# Mutational analysis of an antibody Fv against an excisionase family protein

The target was an excisionase family DNA binding protein from Streptomycetaceae: MSVMSHHGAEAAAPVLYRVTEATTVLRLSRTVIYELIRAGRLRTVTEGRTRLVPASAIADYVALLEREAGAGR

The starting Fv, numbered sequentially along each chain, was: VH: EVQLVESGGGVVQPGRSLRLSCAASGFTSKYHNMHWVRQAPGRGLEWVAVISYTEILKHYVDSVKGRFTISRDNSKNTLYLQMNSLRAEDTAVYFCASDSEGEYEQIEYWGQGTLVTVSS VL: DIQMTQSPSSLSASVGDRVTITCRASQSISNLLNWYQQKPGKAPNLLIFAASKLQSGVPSRFSGSGSGTEFTLTISSLQPEDFAAYYCLQDFEPPETFGQGTRLEIK

Backbone model:
């Protein structure tokens, strides 16, 4: 993921990821990623035949985990 | 139709460098991972490296780490493999390959390969 | 790294025979296993992906099965064009790894 924080002029970070890229971003196995998709915990979109993971879906998944951790305490 | 054409192979002495190129065309989507796969004469296939479209995913087989660098120029639809400190065991046909545009991202498209020979 | 052990290393068979080739993974790879065919002097061709899904254009005599650590490629009735080398490839995690291959020869 490329971040342009020092310049503020352009967001270079990808907005859509391949599933294998999502494993890198989230540090999770492909098996776990597919399980999250099947369970509806990680959103995907389709462009043509290509399944992609939006950056916003990754952010929403992290937020979901934070809510669940707070509810457990 | 997807076409992958490798170039840059040749005969070199151990310790020298080569740069392979792979010109890609015919994709209907830009979201594809690109791979190098090699095959030593009379031997099986060996996966070498991958790079994703965004380049956040890069991985190498252990035997080439620190010596080989995978890169891509998306404006030219070209994949590269920079091979430094070449050894005799790097002798192989090197295939450029790309994944499916589908959900499972399996390697689907292949070039015809370029031969690299490392010998004294 | 995940080791893929392919068997047999070579196999002799006749046109019309049913053949089975097996790959075993050193750890579970779910269904993330692909099968390739390679004829001499040519690039590999994809046959099966995700353990059991038939690639477009591949004859239905090819089938794949398995998940976890054990996978099979079956050719139900060999044709003359099927005499080739066959490889499995795990793409569960990098580095991706091929089995050592199976040479299928005419008897």
């Amino acid at each position: 993921m490329s971040v342009m924080s020092h310049h503020g002029a352009e967001a270079a970070a990808p907005v859509l990821y391949r599933v294998t890229e999502a494993t890198t971003v989230l540090r999770l196995s492909r098996t776990v990623i597919y399980e999250l998709i099947r369970a509806g915990r990680l959103r995907t979109v389709t462009e043509g035949r290509t399944r992609l993971v939006p950056a916003s879906a990754i952010a929403d998944y992290v937020a979901l985990l934070e809510r669940e951790a707070g509810a457990g305490r | 139709e997807v076409q992958l054409v490798e170039s840059g192979g040749g005969v070199v002495q151990p310790g020298r460098s080569l740069r392979l190129s792979c010109a890609a065309s015919g994709f209907t989507s830009k979201y594809h991972n690109m791979h190098w796969v090699r095959q030593a004469p009379g031997r099986g296939l060996e996966w070498v490296a991958v790079i994703s479209y965004t380049e956040i995913l890069k991985h190498y087989v252990d035997s080439v780490k620190g010596r080989f660098t995978i890169s891509r120029d998306n404006s030219k639809n070209t994949l590269y493999l920079q091979m430094n400190s070449l050894r005799a065991e790097d002798t192989a046909v090197y295939f450029c390959a790309s994944d499916s545009e589908g959900e499972y991202e399996q390697i689907e498209y292949w070039g015809q390969g370029t031969l690299v020979t490392v010998s004294s | 790294d995940i080791q893929m052990t392919q068997s047999p290393s070579s196999l002799s068979a006749s046109v019309g025979d049913r053949v089975t080739i097996t790959c075993r993974a050193s750890q579970s790879i779910s269904n993330l296993l692909n099968w390739y065919q390679q004829k001499p002097g040519k690039a590999p061709n994809l046959l099966i992906f995700a353990a059991s899904k038939l690639q477009s254009g591949v004859p239905s005599r090819f089938s794949g099965s398995g998940s976890g650590t054990e996978f099979t490629l079956t050719i139900s009735s060999l044709q003359p064009e099927d005499f080739a080398a066959y490889y499995c490839l795990q793409d569960f995690e990098p580095p991706e790894t091929f089995g050592q291959g199976t040479r299928l020869e005419i008897k």

All structures and binding effects described here were model predictions, and experiments might show something different.

1. The first mutant combined VH N33→T, VL L32→Q and VL F92→D. Our calculations indicated that these mutations favored complex formation, and the mutant became the parent. VL F92 had only grazed the target, whereas the aspartate hydrogen-bonded to target T31 and, backbone to backbone, to R30. VL Q32 kept the leucine's packing against target R30, hydrogen-bonded to it and reached Y34. VH T33 gave up a hydrogen bond to target T20. Polar side chains seemed to suit the patch facing VL, although no mutation was tried alone.

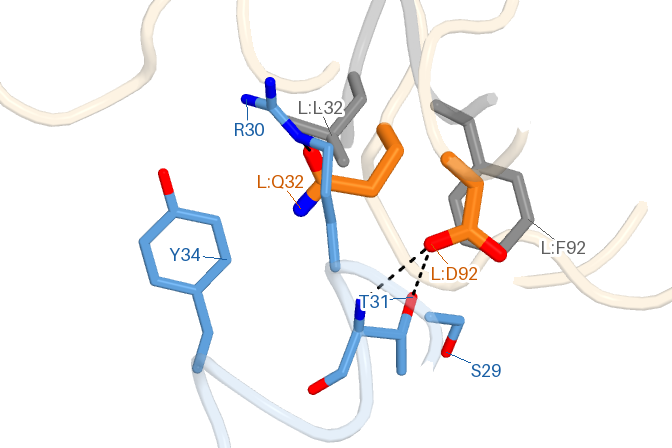
VL F92→D and VL L32→Q with target S29, R30, T31 and Y34, with old side chains in gray, new ones in orange and target residues in blue. These views use one predicted model apiece and draw its polar contacts as dashes; only those that persist from model to model count as bonds in the text.

2. If tested, VH S29→N with VH G102→E and VL D91→Q was expected to come out about level with the parent, which was retained. VH N29 gained a hydrogen bond to target T50, VH E102 formed a salt bridge with target R49, and VL Q91 preserved the backbone hydrogen bond to target R30. The added contacts brought no evident net benefit.

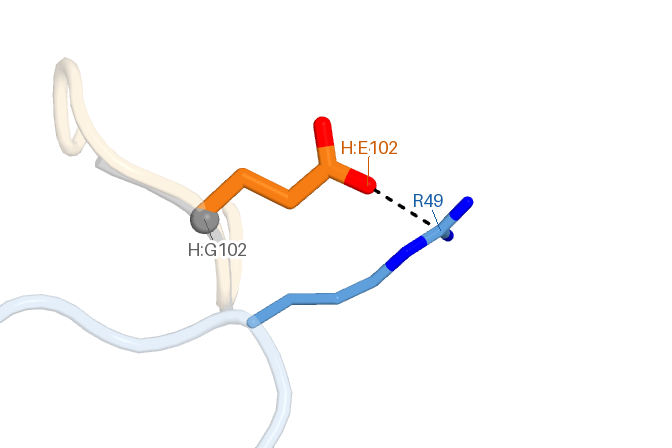
VH G102→E with target R49.

3. Next to the parent, the mutant carrying VH Y31→D, VH E105→L and VL D91→E was predicted to bind far worse, and it was discarded. It could not be placed reliably on the target. In the parent, VH Y31 lay against target R18 and L52, while VH E105 paired with R18 and hydrogen-bonded to the backbone of V19 and T20. Losing the ring or the carboxylate was plausibly costly, though the longer VL side chain near target R30 may have contributed.

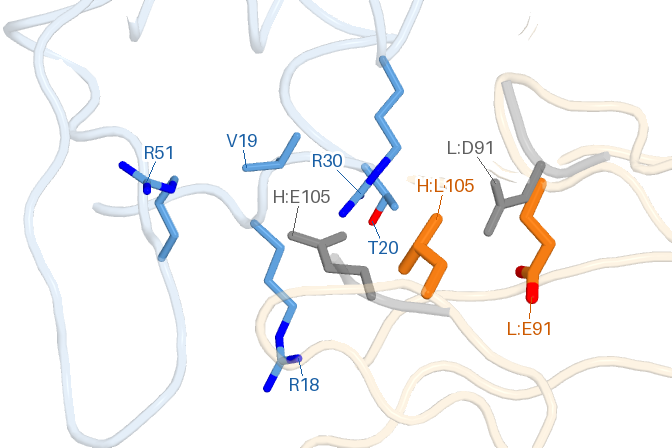
VH E105→L and VL D91→E with target R18, V19, T20, R30 and R51.

4. The VH S29→H mutant, set against the parent, was modelled as a roughly equivalent binder and was not kept. Serine had scarcely reached target T50, whereas histidine rested against it and formed a hydrogen bond. As with the earlier asparagine, this contact appeared to add little.

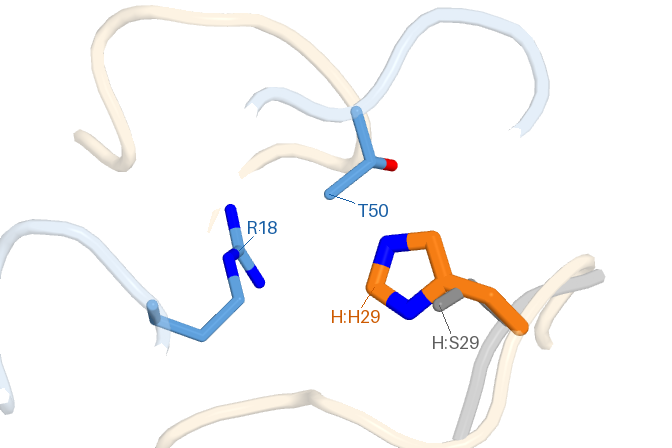
VH S29→H with target R18 and T50.

5. Together, VH Y31→F, VH Y53→K and VH E101→Y were predicted to make the Fv a much looser binder, and they were dropped. No dependable bound structure emerged, so the cause remained uncertain. Phenylalanine lacked the hydroxyl that presumably linked VH Y31 to target E47, and the other mutations made the binder less negative, perhaps a poor match for an arginine-rich site.

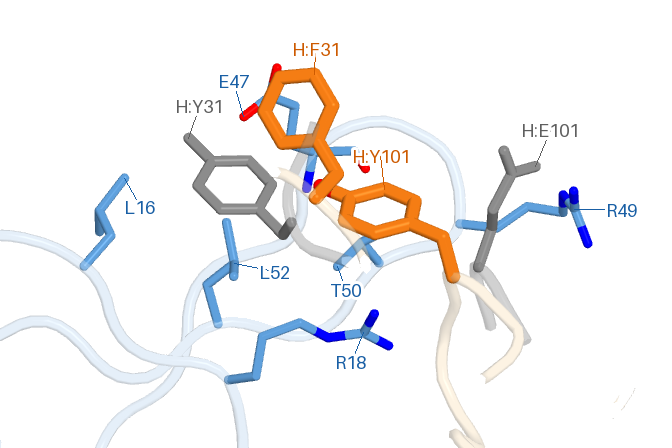
VH Y31→F and VH E101→Y, laid onto the parent's pose, with target L16, R18, E47, R49, T50 and L52.

6. VL S30→G was computed to be a likely improvement, and this mutant became the parent. Glycine lost most of the serine's packing against target T31, but contacts with target R30 appeared elsewhere: a salt bridge from VL E96 and hydrogen bonds from VL D92 and the VH E105 backbone. A smaller, more flexible residue may have let the neighboring loops settle around that arginine.

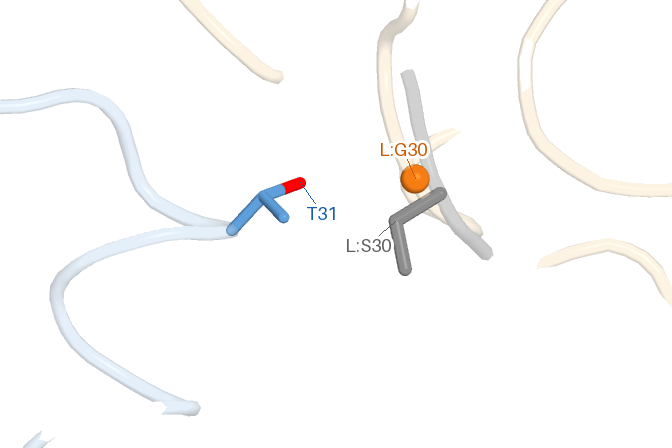
VL S30→G with target T31.

7. The calculations indicated that VH T54→I, VH S100→G and VH G102→L jointly disfavored complex formation, so the parent stood. VH I54 added packing against target Y17 but lacked the hydroxyl that had bonded to E21. VH positions 100 and 102 both lost their backbone hydrogen bonds to target R18. Extra nonpolar contact apparently did not repay these polar losses.

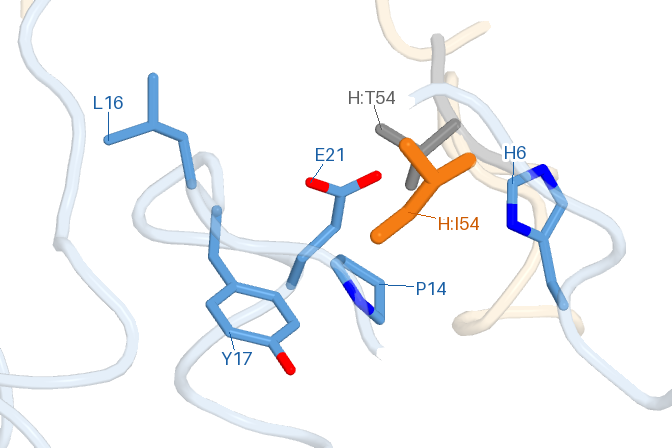
VH T54→I with target P14, L16, Y17 and E21.

8. In a test, VH E103→D with VL D91→R and VL D92→Y would be expected to fall far behind the parent, and the set was rejected. VH D103 kept the salt bridge to target R51 but no longer packed against it. VL R91 replaced attraction to target R30 with a nearby like charge, and VL Y92 lost the hydrogen bonds to target R30 and T31. The salt bridge between VH D99 and target R18 also disappeared. Charge repulsion was thus one plausible cause among several.

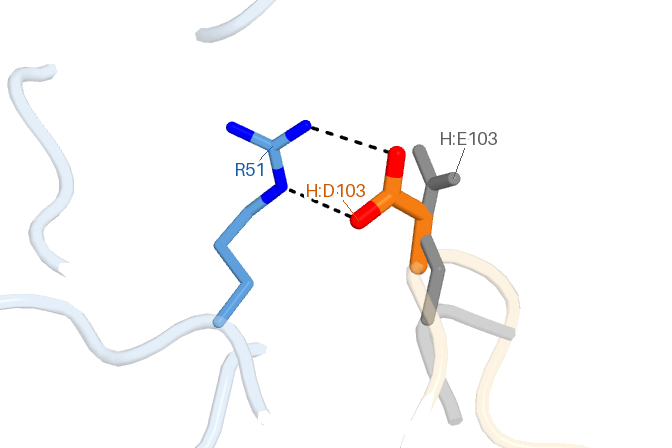
VH E103→D with target R51.

9. Compared with the parent, the VH H32→N mutant was predicted to bind about equally well, and histidine was retained. Both residues only brushed target R18, so there was probably little to gain or lose.

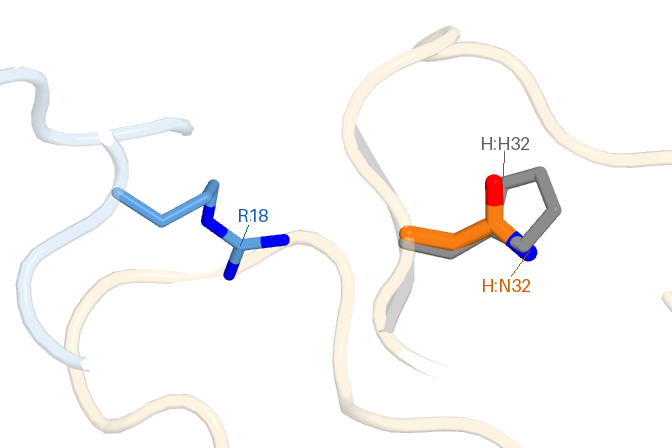
VH H32→N with target R18.

10. The mutant with VH I56→R, VH E103→Y and VH E105→P was modelled as a weaker binder than the parent and was set aside. VH R56 lost the isoleucine's packing against target Y17 and E21, and VH T54 also let go of E21. VH Y103 lay against target Y34 and R51 without the former salt bridge. VH P105 could neither pair with the charge of target R18 nor hydrogen-bond to V19 and T20. Packing seemed an inadequate substitute for the glutamates' interactions.

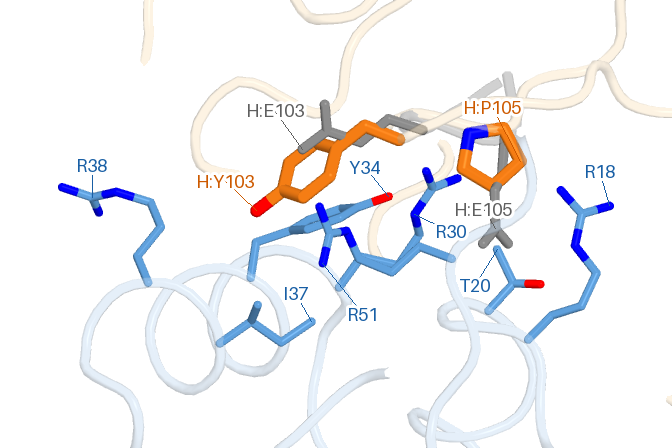
VH E105→P and VH E103→Y with target R18, T20, R30, Y34 and R51.

11. By prediction, VH Y104→Q made the Fv neither appreciably tighter nor looser, and it was not adopted. The backbone hydrogen bond to target R30 survived, joined by packing and a backbone hydrogen bond to Y34. The aromatic ring therefore appeared dispensable.

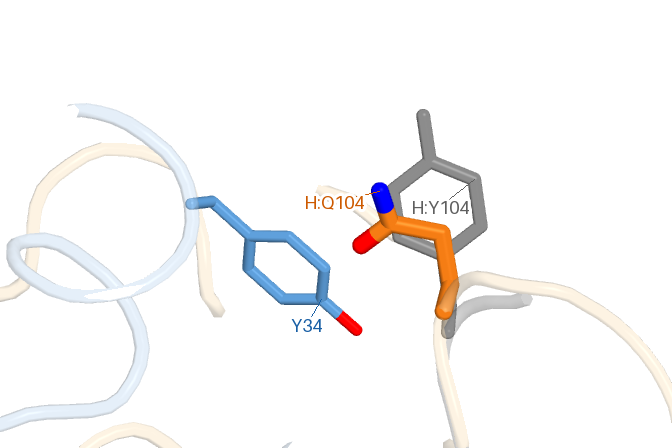
VH Y104→Q with target Y34.

12. Combining VH S29→R, VH S52→T and VH Y104→E was computed to be a major setback, leaving the parent in place. Neither VH R29 nor VH E104 held a stable contact. VH S52 had hydrogen-bonded to target E21, but the threonine instead met T31 and E35, on another helix. This suggested a shifted binding orientation, which could not be traced to any single mutation.

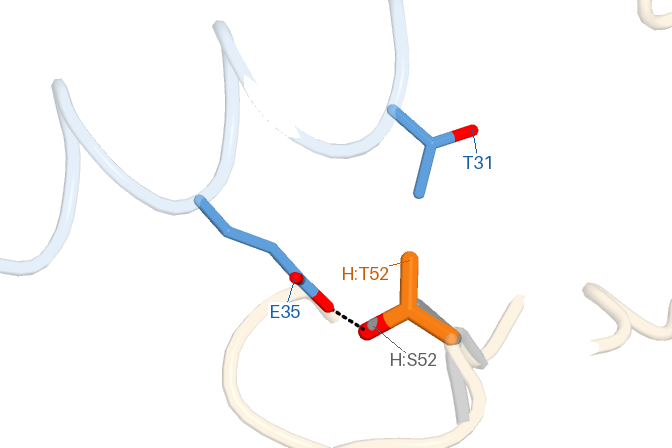
VH S52→T with target T31 and E35, the parent being laid onto the mutant's pose.

13. Our calculations indicated that VH Y31→W, VH H32→E and VH E105→W together strongly disfavored complex formation, and none was kept. VH W31 preserved most of the tyrosine's contacts, and VH E32 remained marginal. VH W105 spread over target R18, V19, T20 and R51 but lost the carboxylate's salt bridge and hydrogen bonds. This was the most conspicuous change, although its effect was not isolated.

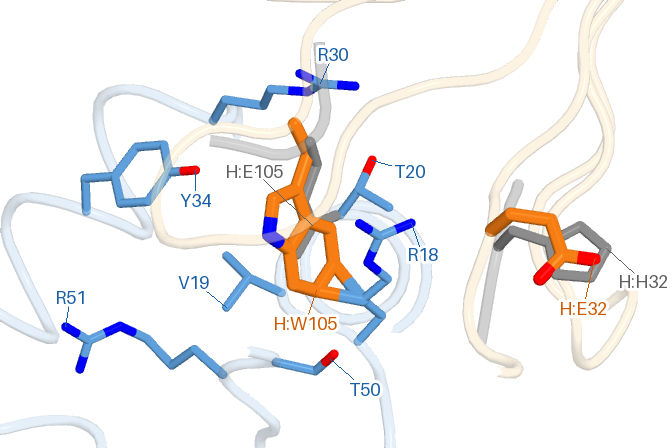
VH E105→W and VH H32→E with target R18, V19, T20, R30 and R51.

14. If tested, VL N31→S was expected to finish roughly level with the parent, which was kept. Either side chain made only glancing contact with target T31. A salt bridge appeared between VH E101 and target R49, without evident advantage.

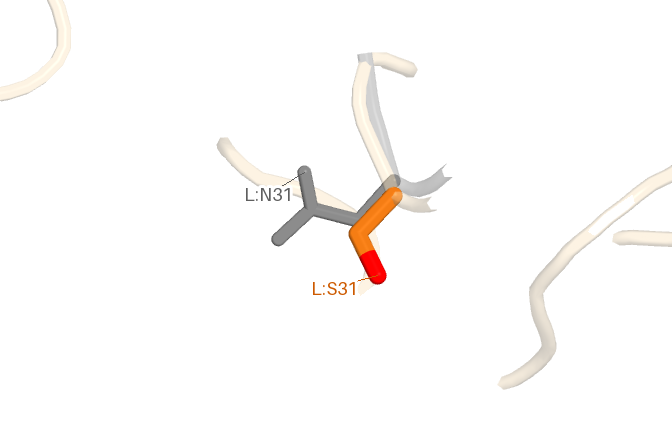
VL N31→S, with no target residue close enough to be drawn.

15. Beside the parent, the mutant bearing VH Y31→E, VH E103→L and VH E105→N was predicted to bind worse, and it was not pursued. VH E31 lost the ring's packing and brought a negative charge close to target E47. VH L103 lost the salt bridge to target R51. VH N105 still bonded to the backbone of target T20 but no longer paired with R18. All three mutations plausibly reduced charge complementarity.

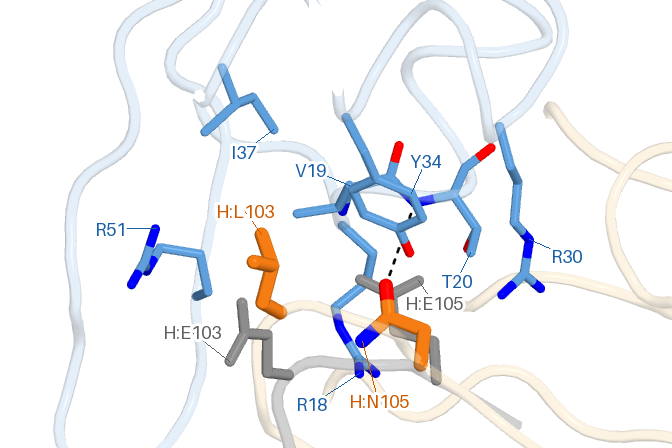
VH E105→N and VH E103→L with target R18, V19, T20, R30, Y34 and R51.

16. The VH Y53→A mutant, set against the parent, was modelled as a comparable binder and was not adopted. Both residues hardly engaged target E21, which probably explained why the ring was expendable. The salt bridge from VL E96 to target R30 vanished without a clear penalty.

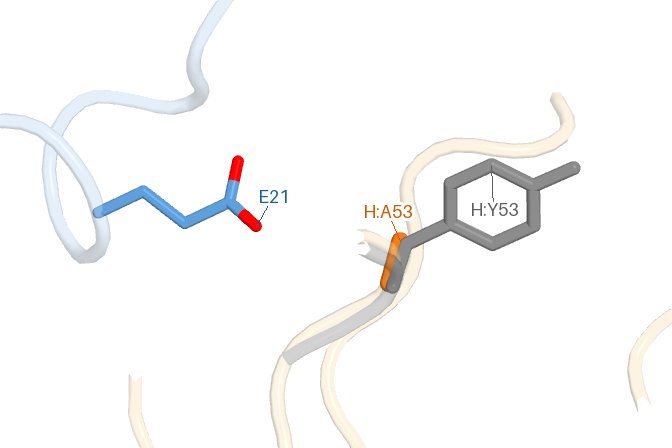
VH Y53→A with target E21.

The best design was the sixth mutant, which carried VH N33→T, VL S30→G, VL L32→Q and VL F92→D and was predicted to bind far better than the starting Fv.

Its sequence was: VH: EVQLVESGGGVVQPGRSLRLSCAASGFTSKYHTMHWVRQAPGRGLEWVAVISYTEILKHYVDSVKGRFTISRDNSKNTLYLQMNSLRAEDTAVYFCASDSEGEYEQIEYWGQGTLVTVSS VL: DIQMTQSPSSLSASVGDRVTITCRASQSIGNQLNWYQQKPGKAPNLLIFAASKLQSGVPSRFSGSGSGTEFTLTISSLQPEDFAAYYCLQDDEPPETFGQGTRLEIK

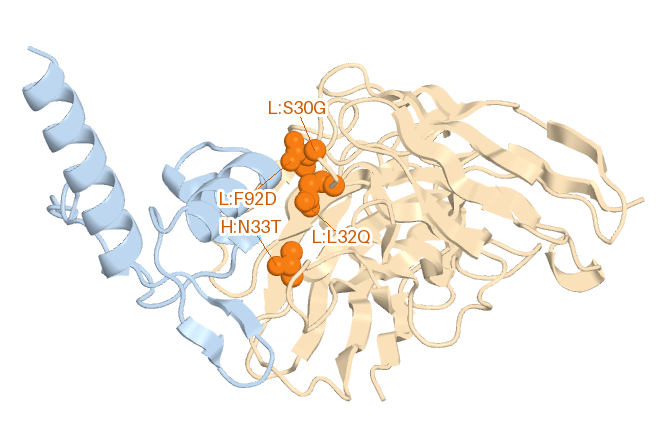
The whole final complex, with the target in pale blue, the binder in pale orange and the side chains that differ from the start as orange spheres.

Overall, the predictions favored acidic side chains facing the target's arginines: VH D99 and VH E105 at R18, VH E103 at R51, and VL D91 at R30. VH E105 also hydrogen-bonded to the target backbone at V19 and T20, and every mutant that replaced it fared worse, though always with other mutations present. Around target R30, T31 and Y34, the models favored polar VL Q32 and VL D92, along with glycine at VL position 30, the only gain isolated to one mutation. The preferred interface also kept aromatic VH Y31 against target R18, E47 and L52, the small hydroxyl residues VH S52 and VH T54 at target E21, and nonpolar VH I56 against target Y17.

The predictions disfavored combinations that traded these salt bridges and hydrogen bonds for nonpolar bulk, or that put a like charge beside target R30 or E47. Added contacts with target R49 and T50 brought no clear predicted gain, nor did the single mutations at VH positions 29, 32, 53 and 104 and VL position 31.